# Mutating a nanobody against a clostridial thioredoxin

The target, thioredoxin from Clostridia: MSKVVELTKENFEAEVLKAEGLVMVDFWSQKCEPCKALMPSVHELVEKNEGKAKFCSLDTTNNKRLAINQKVLGLPTIAFYKNGEKIAELVKDFAIEDVQAKLNELA

The starting nanobody, numbered sequentially rather than by an antibody scheme: QVQLVESGGGLVQSGDSLRLSCTASGRGVKLGDAGWYRQAPGKRRELVADITDDGSTDYADSVKGRFTISRDNTKDTVYLQMNSLKPEDTAVYYCNALNLGDMWFYWGKGTQVTVSS

Co-folded model of the target and the binder:
């Protein structure tokens, strides 16, 4: 099983903003078909890259406020955090290969 | 391609009510989750209220019991009923919504609400 932290408004600060090291957050929605189509690839990426980052997931369906506060412009978005700051993101028109490349660059 | 337009702002006195409207226009509009945010001069933009496409709501603590968010999907419109207004509510109010047609979040240009004591 992949180790992906499910984010909520209650744990976002602790799990993402106060975490040490690189954090990758997958912002998605239950109404977002491109997000759901990408999910199997994201799960596989997480499994192959254990230890390179902390992997988190935010379902924006019930957490739009969090996504807006993090300046998410559209879905899907994969964002990378370090030291409490968003340092990179991929928005909408990306492939899983782009996610892998960004992860390799930042890890 | 999609525009959100707020209306209903204005200058009112403490204790008054206002109703804001946010109407979406554009080809292929289908509003998902939406909300109202506000920004006072020199402050960060902050959440006022959210509403999901199925009608669940969430509010900032500072407005609970005074403000009500609602929606009319037949008009692609989101409303904010603001009762018992206070000077602290003075801000530009912005509508934000996810368009399910393209999965972008959209912002309106804002409408000014000014509450005098």

Every structure and every change in binding here is predicted, not measured.

## Step 1: Val29Thr, Thr52Gln, Asp53Glu

Q: The nanobody gets threonine in place of Val29 (CDR1), and glutamine and glutamate in place of Thr52 and Asp53 (CDR2). Of these residues, only Asp53 holds a steady contact, with target Lys31. Which is predicted to bind more tightly, the variant or the starting design?

A: Neither, so the start remains the working design. Glu53 forms a salt bridge with target Lys31 and Gln52 grazes target Thr61 and Asn62, with no net gain.

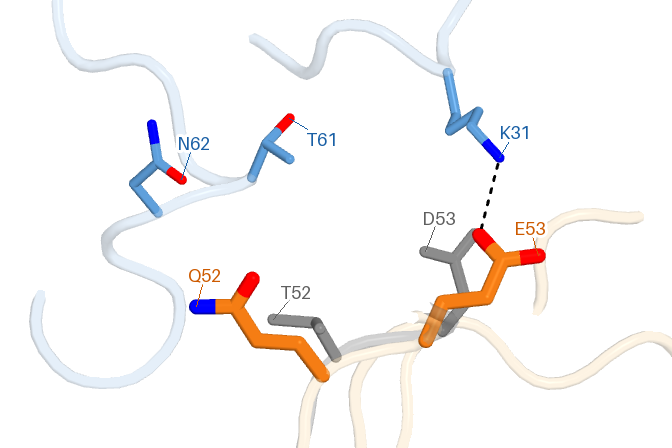
Asp53Glu and Thr52Gln near target Lys31, Thr61 and Asn62, with old side chains gray, new ones orange and target residues blue. Throughout, dashed lines are the polar contacts of just the one model drawn; the text follows the consensus of the predictions, so the two can differ.

## Step 2: Asp50Glu, Ala97Pro, Leu100Ser

Q: Glutamate goes in place of Asp50, which pairs with target Lys64. In CDR3, proline replaces Ala97, which has no steady contact, and serine replaces Leu100, which brushes target Lys31. Is binding predicted to strengthen or weaken?

A: To weaken greatly. No reliable complex emerges. Proline may distort the base of CDR3, but any of these mutations could be responsible.

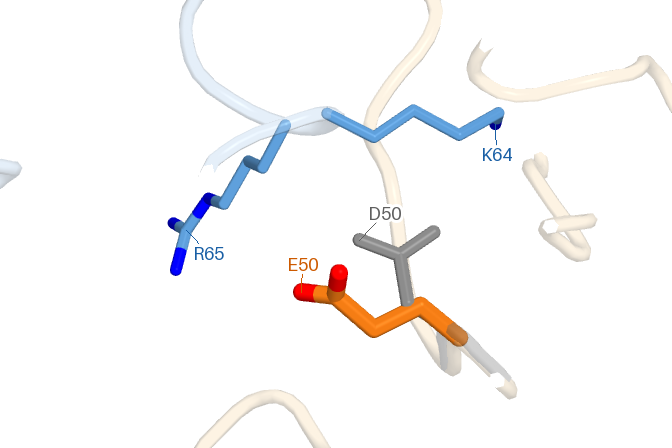
Asp50Glu, overlaid on the earlier pose, beside target Lys64 and Arg65.

## Step 3: Asp33Pro, Thr52Gln

Q: Proline goes in place of CDR1's Asp33, which rests against target Lys64, and glutamine in place of Thr52, which has no steady partner. Is this bad news for predicted binding?

A: No, it is good news, and this becomes the working design. Pro33 keeps the contact with target Lys64, and Gln52 reaches target Asn62. Proline may steady the loop, though neither mutation is tested alone.

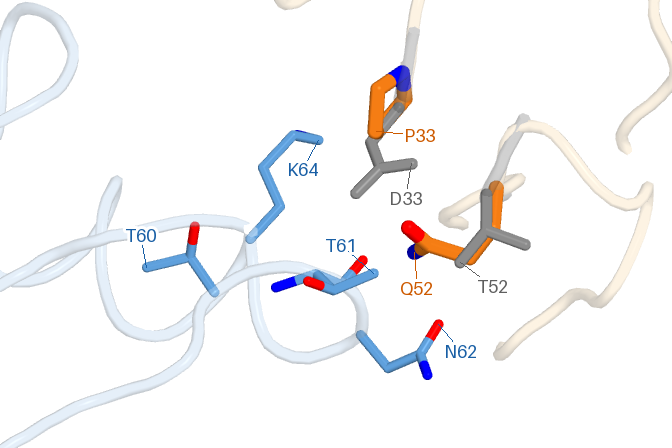
Asp33Pro and Thr52Gln near target Thr61, Asn62 and Lys64.

## Step 4: Val29Thr, Asp53Glu, Leu100Glu

Q: Threonine goes in place of the noncontacting Val29, and glutamate in place of both Asp53, now salt-bridged to target Lys31, and Leu100, which leans on that lysine. Which is predicted to bind more tightly, the variant or the working design?

A: The variant, which is carried forward. Both glutamates lie against target Lys31. Glu53 keeps the salt bridge and touches target Thr61, while it and binder Asp54 make backbone hydrogen bonds to target Asn62. Longer acidic side chains plausibly suit this basic, polar patch.

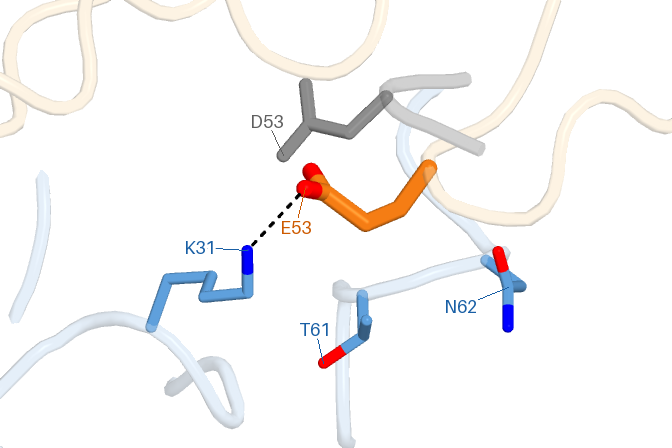
Asp53Glu beside target Lys31, Thr61 and Asn62.

## Step 5: Pro33Asn, Gly35Asp, Asp50Arg

Q: Asparagine goes in place of Pro33, aspartate in place of Gly35 and arginine in place of Asp50. Pro33 presses on target Lys64, Gly35 skims it, and Asp50 now only grazes target Arg65. Is binding predicted to strengthen or weaken?

A: To weaken sharply. Asp35 pairs with target Lys64, but the nanobody shifts and CDR2 loses contacts. The target's positive charges may repel Arg50.

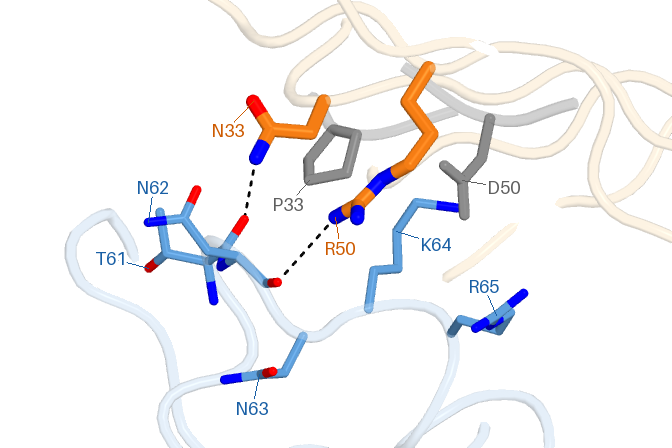
Pro33Asn and Asp50Arg near target Thr61, Asn62, Lys64 and Arg65.

## Step 6: Pro33Phe, Asp54Gly, Glu100Leu

Q: Phenylalanine goes in place of Pro33, glycine in place of Asp54 and leucine in place of Glu100. The old residues touch target Lys64, Asn62 and Lys31, respectively. Does the prediction bring bad news?

A: Yes, very bad. Phe33 spreads across target Lys64, Arg65 and Ile68, but Gly54 and Gln52 let go of target Asn62, and Leu100 hardly reaches target Lys31. These losses probably outweigh the added packing.

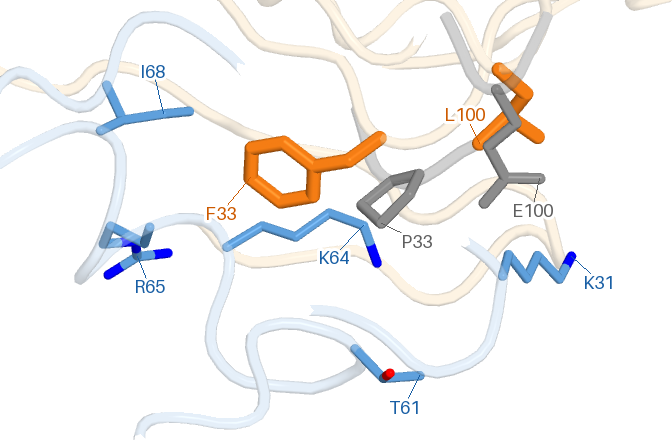
Pro33Phe and Glu100Leu with target Lys31, Lys64, Arg65 and Ile68.

## Step 7: Ala34Gly, Glu100Pro

Q: Glycine goes in place of Ala34, which brushes target Lys64, and proline in place of Glu100, which lies against target Lys31. Which design is expected to bind more tightly?

A: The working design, by far. Pro100 and binder Met103 both lose target Lys31. Proline may bend CDR3, or glycine may loosen CDR1.

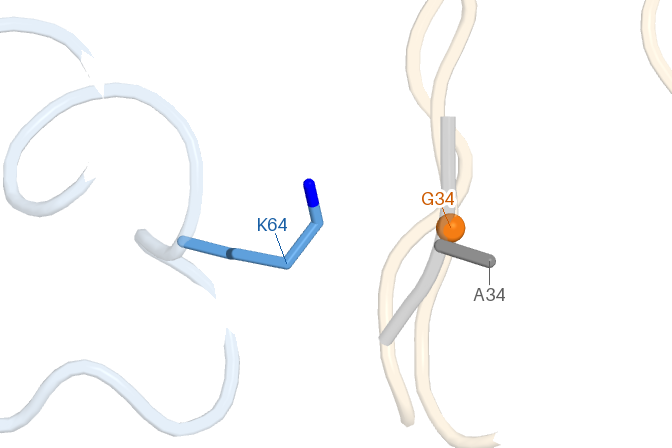
Ala34Gly beside target Lys64.

## Step 8: Asn96Phe, Phe105Met

Q: In CDR3, phenylalanine goes in place of Asn96, which hydrogen-bonds to target Lys64 and touches Ile68. Methionine goes in place of Phe105, which nestles among target Lys64, Ala67, Ile68 and Val72 through Leu75. Is binding predicted to strengthen or weaken?

A: To weaken severely, with no dependable pose. Losing a hydrogen bond and a well-fitted ring together probably undermines the core.

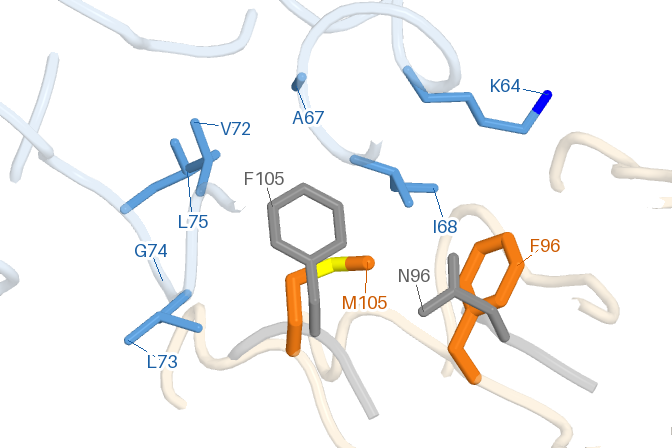
Phe105Met and Asn96Phe with target Lys64, Ile68, Val72 and Leu73.

## Step 9: Asp50Tyr, Gln52His, Glu100Trp

Q: Tyrosine goes in place of Asp50, histidine in place of Gln52 and tryptophan in place of Glu100. The first old residue grazes target Arg65, and the others rest on target Asn62 and Lys31. Is this bad news for modelled binding?

A: Yes, emphatically: the complex cannot be placed with confidence. Bulky rings may fit poorly here, and negative charge is lost near the target's lysines.

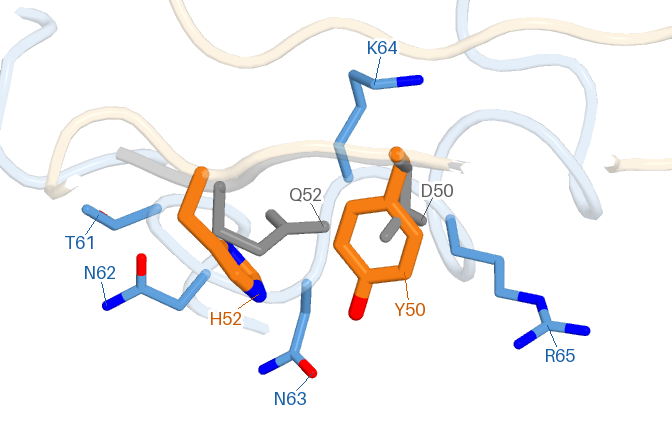
Gln52His and Asp50Tyr, overlaid on the earlier pose, near target Asn62, Lys64 and Arg65.

## Step 10: Thr57Ile

Q: Isoleucine goes in place of Thr57, a CDR2 residue with no steady target contact. Which design is predicted to bind more tightly?

A: The variant, now the working design. Ile57 has no steady contact either, but binder Asp50 regains its salt bridge to target Lys64, while Phe105 eases off target Gly74 and Leu75. The effect looks indirect, perhaps through isoleucine's preference for a strand conformation.

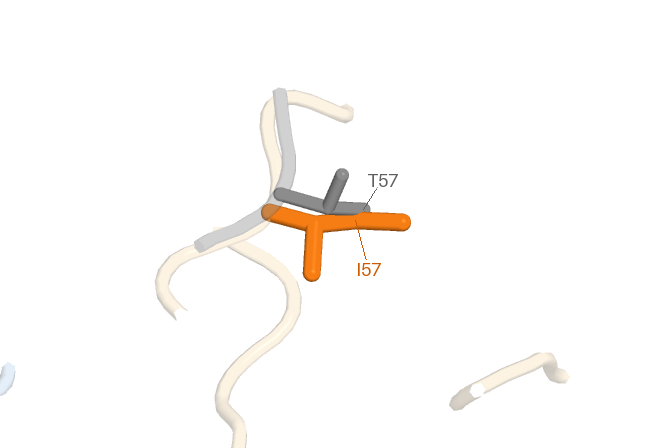
Thr57Ile, with no target residue close enough to draw.

## Step 11: Pro33Gly, Ala97Leu, Asp102Gln

Q: Glycine goes in place of Pro33, leucine in place of Ala97 and glutamine in place of Asp102. Pro33 rests on target Lys64, Ala97 skims it, and Asp102 makes a backbone hydrogen bond to target Lys92. Is binding predicted to strengthen or weaken?

A: To weaken. Gln102 keeps its bond and Gly33 gains one to target Lys64, but CDR2 loses backbone bonds to target Asn62. A more flexible CDR1 may contribute.

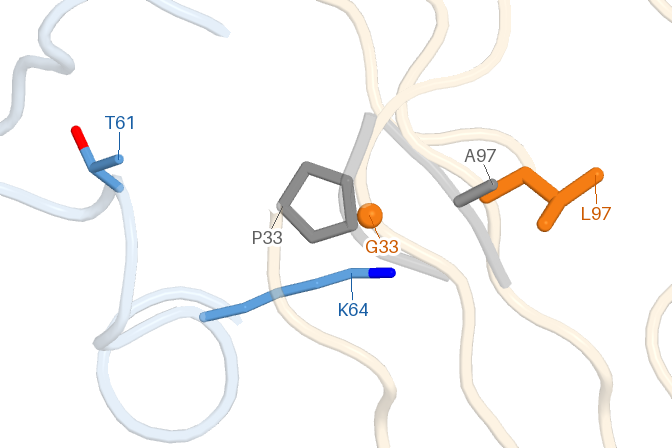
Pro33Gly and Ala97Leu near target Thr61 and Lys64.

## Step 12: Glu53Ile, Tyr59Asn, Leu98Phe

Q: Isoleucine goes in place of Glu53, which engages target Lys31, Thr61 and Asn62. Asparagine replaces Tyr59 and phenylalanine replaces Leu98, residues that just brush target Arg65 and Leu75, respectively. Is the predicted news bad?

A: Yes, very. Phe98 settles on target Leu75, but Ile53 only skims its polar neighbors and Asp50 loses target Lys64. The added hydrophobic contact apparently cannot replace the polar ones.

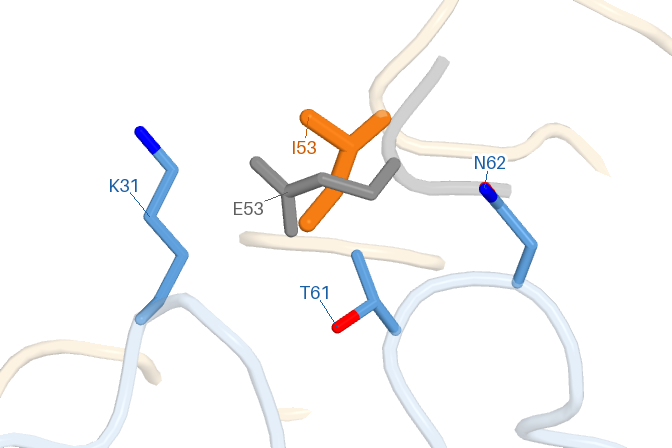
Glu53Ile beside target Lys31, Thr61 and Asn62.

## Step 13: Ala34Asp

Q: Aspartate goes in place of Ala34, which lightly touches target Lys64. Which design is expected to bind more tightly?

A: The working design. Asp34 forms a salt bridge with target Lys64, but Asp50 and Pro33 lose their hold on it. The new acid seems to compete for an already occupied lysine.

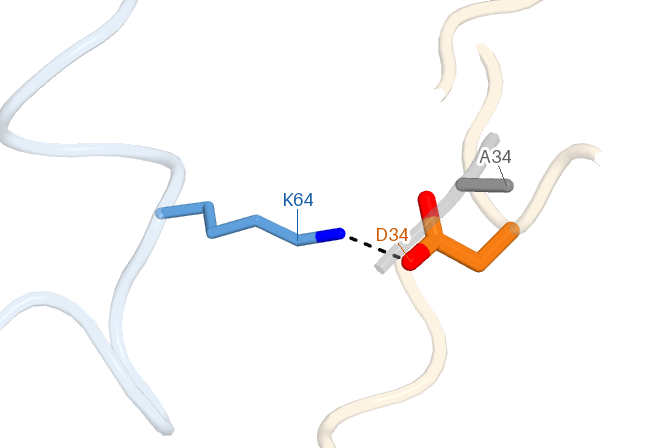
Ala34Asp beside target Lys64.

## Step 14: Phe105Arg

Q: Arginine goes in place of Phe105, which sits among target Lys64, Ala67, Ile68, Val72 and Leu73 and bonds backbone to backbone with Leu73. Is binding predicted to strengthen or weaken?

A: To weaken drastically, leaving no trustworthy pose. A positive charge probably cannot settle in this largely nonpolar pocket beside a lysine.

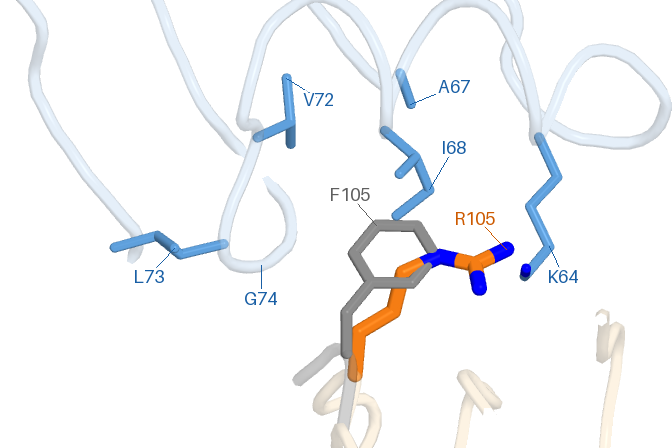
Phe105Arg, overlaid on the earlier pose, among target Lys64, Ile68, Val72 and Leu73.

## Step 15: Asn96Ala

Q: Alanine goes in place of Asn96, which hydrogen-bonds to target Lys64 and leans on target Ile68. Is this bad news for predicted binding?

A: Yes, the loss is large. Ala96 hardly reaches either partner, and Asp50 sits less closely against target Lys64. The asparagine's amide likely helps position that lysine.

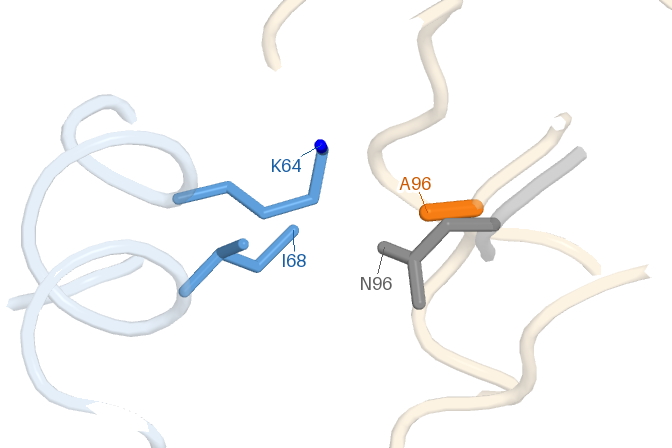
Asn96Ala near target Lys64 and Ile68.

## Step 16: Phe105Tyr

Q: Tyrosine goes in place of Phe105, in the pocket between target Lys64, Ile68 and Leu73. Which design is predicted to bind more tightly?

A: Neither; they look equivalent, and Phe105 stays. Tyr105 keeps the backbone bond and the packing, except with target Ala67. The ring seems to be what matters, and the hydroxyl is tolerated.

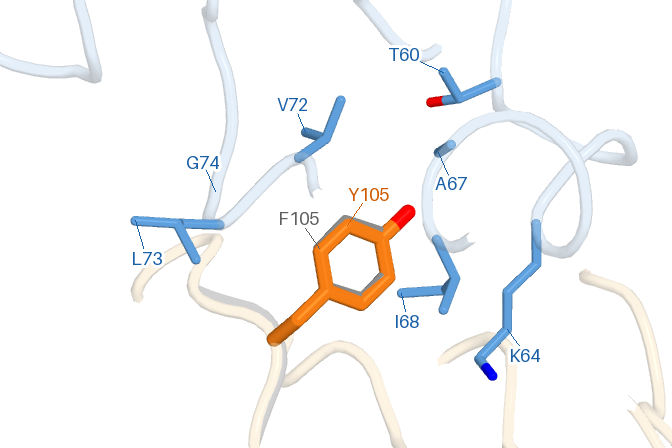
Phe105Tyr among target Lys64, Ala67, Ile68, Val72 and Leu73.

## Step 17: Tyr59Asp, Phe105Leu

Q: Aspartate goes in place of Tyr59, which grazes target Arg65, and leucine in place of the pocket-filling Phe105. Is binding predicted to strengthen or weaken?

A: To weaken. Asp59 only grazes target Arg65 too. Leu105 keeps target Lys64 and Leu73 but loses Ala67, Ile68 and Val72. It probably underfills the pocket, though Asp59 may share the blame.

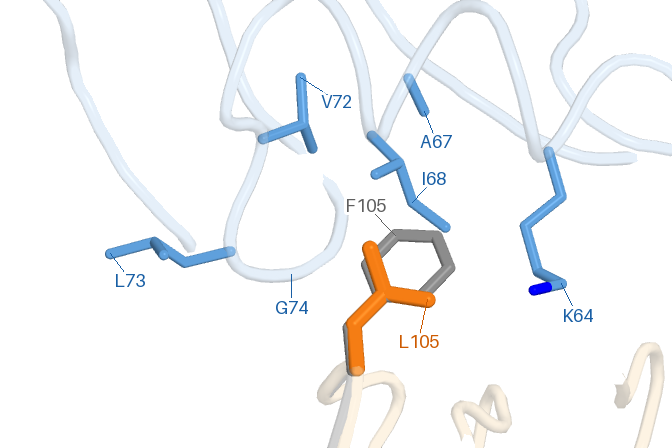
Phe105Leu among target Lys64, Ala67, Ile68, Val72 and Leu73.

## Step 18: Pro33Asp, Gln52Thr, Glu53Ser

Q: Aspartate goes in place of Pro33, threonine in place of Gln52 and serine in place of Glu53. Pro33 touches target Lys64, Gln52 touches target Asn62, and Glu53 spans target Lys31, Thr61 and Asn62. Is this bad news for predicted binding?

A: Yes, very bad. Asp33 still meets target Lys64 and Ser53 hydrogen-bonds to target Lys31, but CDR2 largely releases target Asn62. The shorter side chains probably lack the reach.

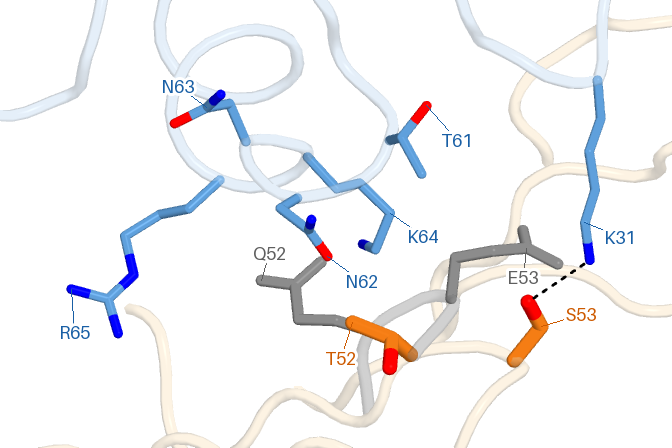
Gln52Thr and Glu53Ser near target Lys31, Thr61 and Asn62.

## What this target wants

The best design comes from step 10 and carries Thr29, Pro33, Gln52, Glu53, Ile57 and Glu100. It is predicted to bind far better than the start, with a confidently modelled interface.

Its sequence: QVQLVESGGGLVQSGDSLRLSCTASGRGTKLGPAGWYRQAPGKRRELVADIQEDGSIDYADSVKGRFTISRDNTKDTVYLQMNSLKPEDTAVYYCNALNEGDMWFYWGKGTQVTVSS

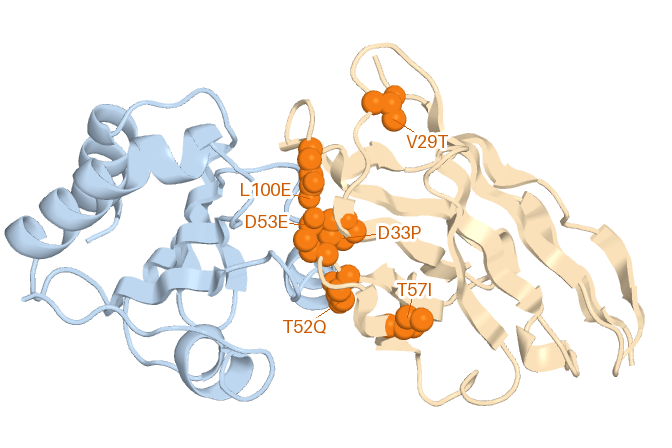
The final complex, with the target pale blue, the nanobody pale orange and the mutated side chains as orange spheres.

The predictions favor an aromatic anchor at binder position 105, phenylalanine or tyrosine, in the pocket by target Ile68 and Leu73. Next to it, binder Met103 bonds backbone to backbone with target Leu75, and Trp104 covers target Leu73, Gly74, Val91 and Lys92. Framework residues Tyr37 and Trp107 rest on target Ile68, and Leu47 on target Arg65. These supporting residues are never mutated, so their preferences remain untested.

Around target Lys64, the predictions favor the binder's Asn96 amide, Asp50 charge and Pro33 ring. Along target Lys31, Thr61 and Asn62, they favor polar and acidic side chains: the binder's Gln52, Glu53, Asp54 and Glu100. Most of these preferences rest on combined mutations. Isoleucine at binder position 57 helps from outside the interface.

The single mutations argue against a positive charge at binder position 105, trimming Asn96 to alanine, and a competing acid at 34. Less certainly, the combinations argue against proline at 97 or 100, replacing Asp50, and short or greasy side chains at 53. A new salt bridge or packing contact is unlikely to help predicted binding if it displaces those already there.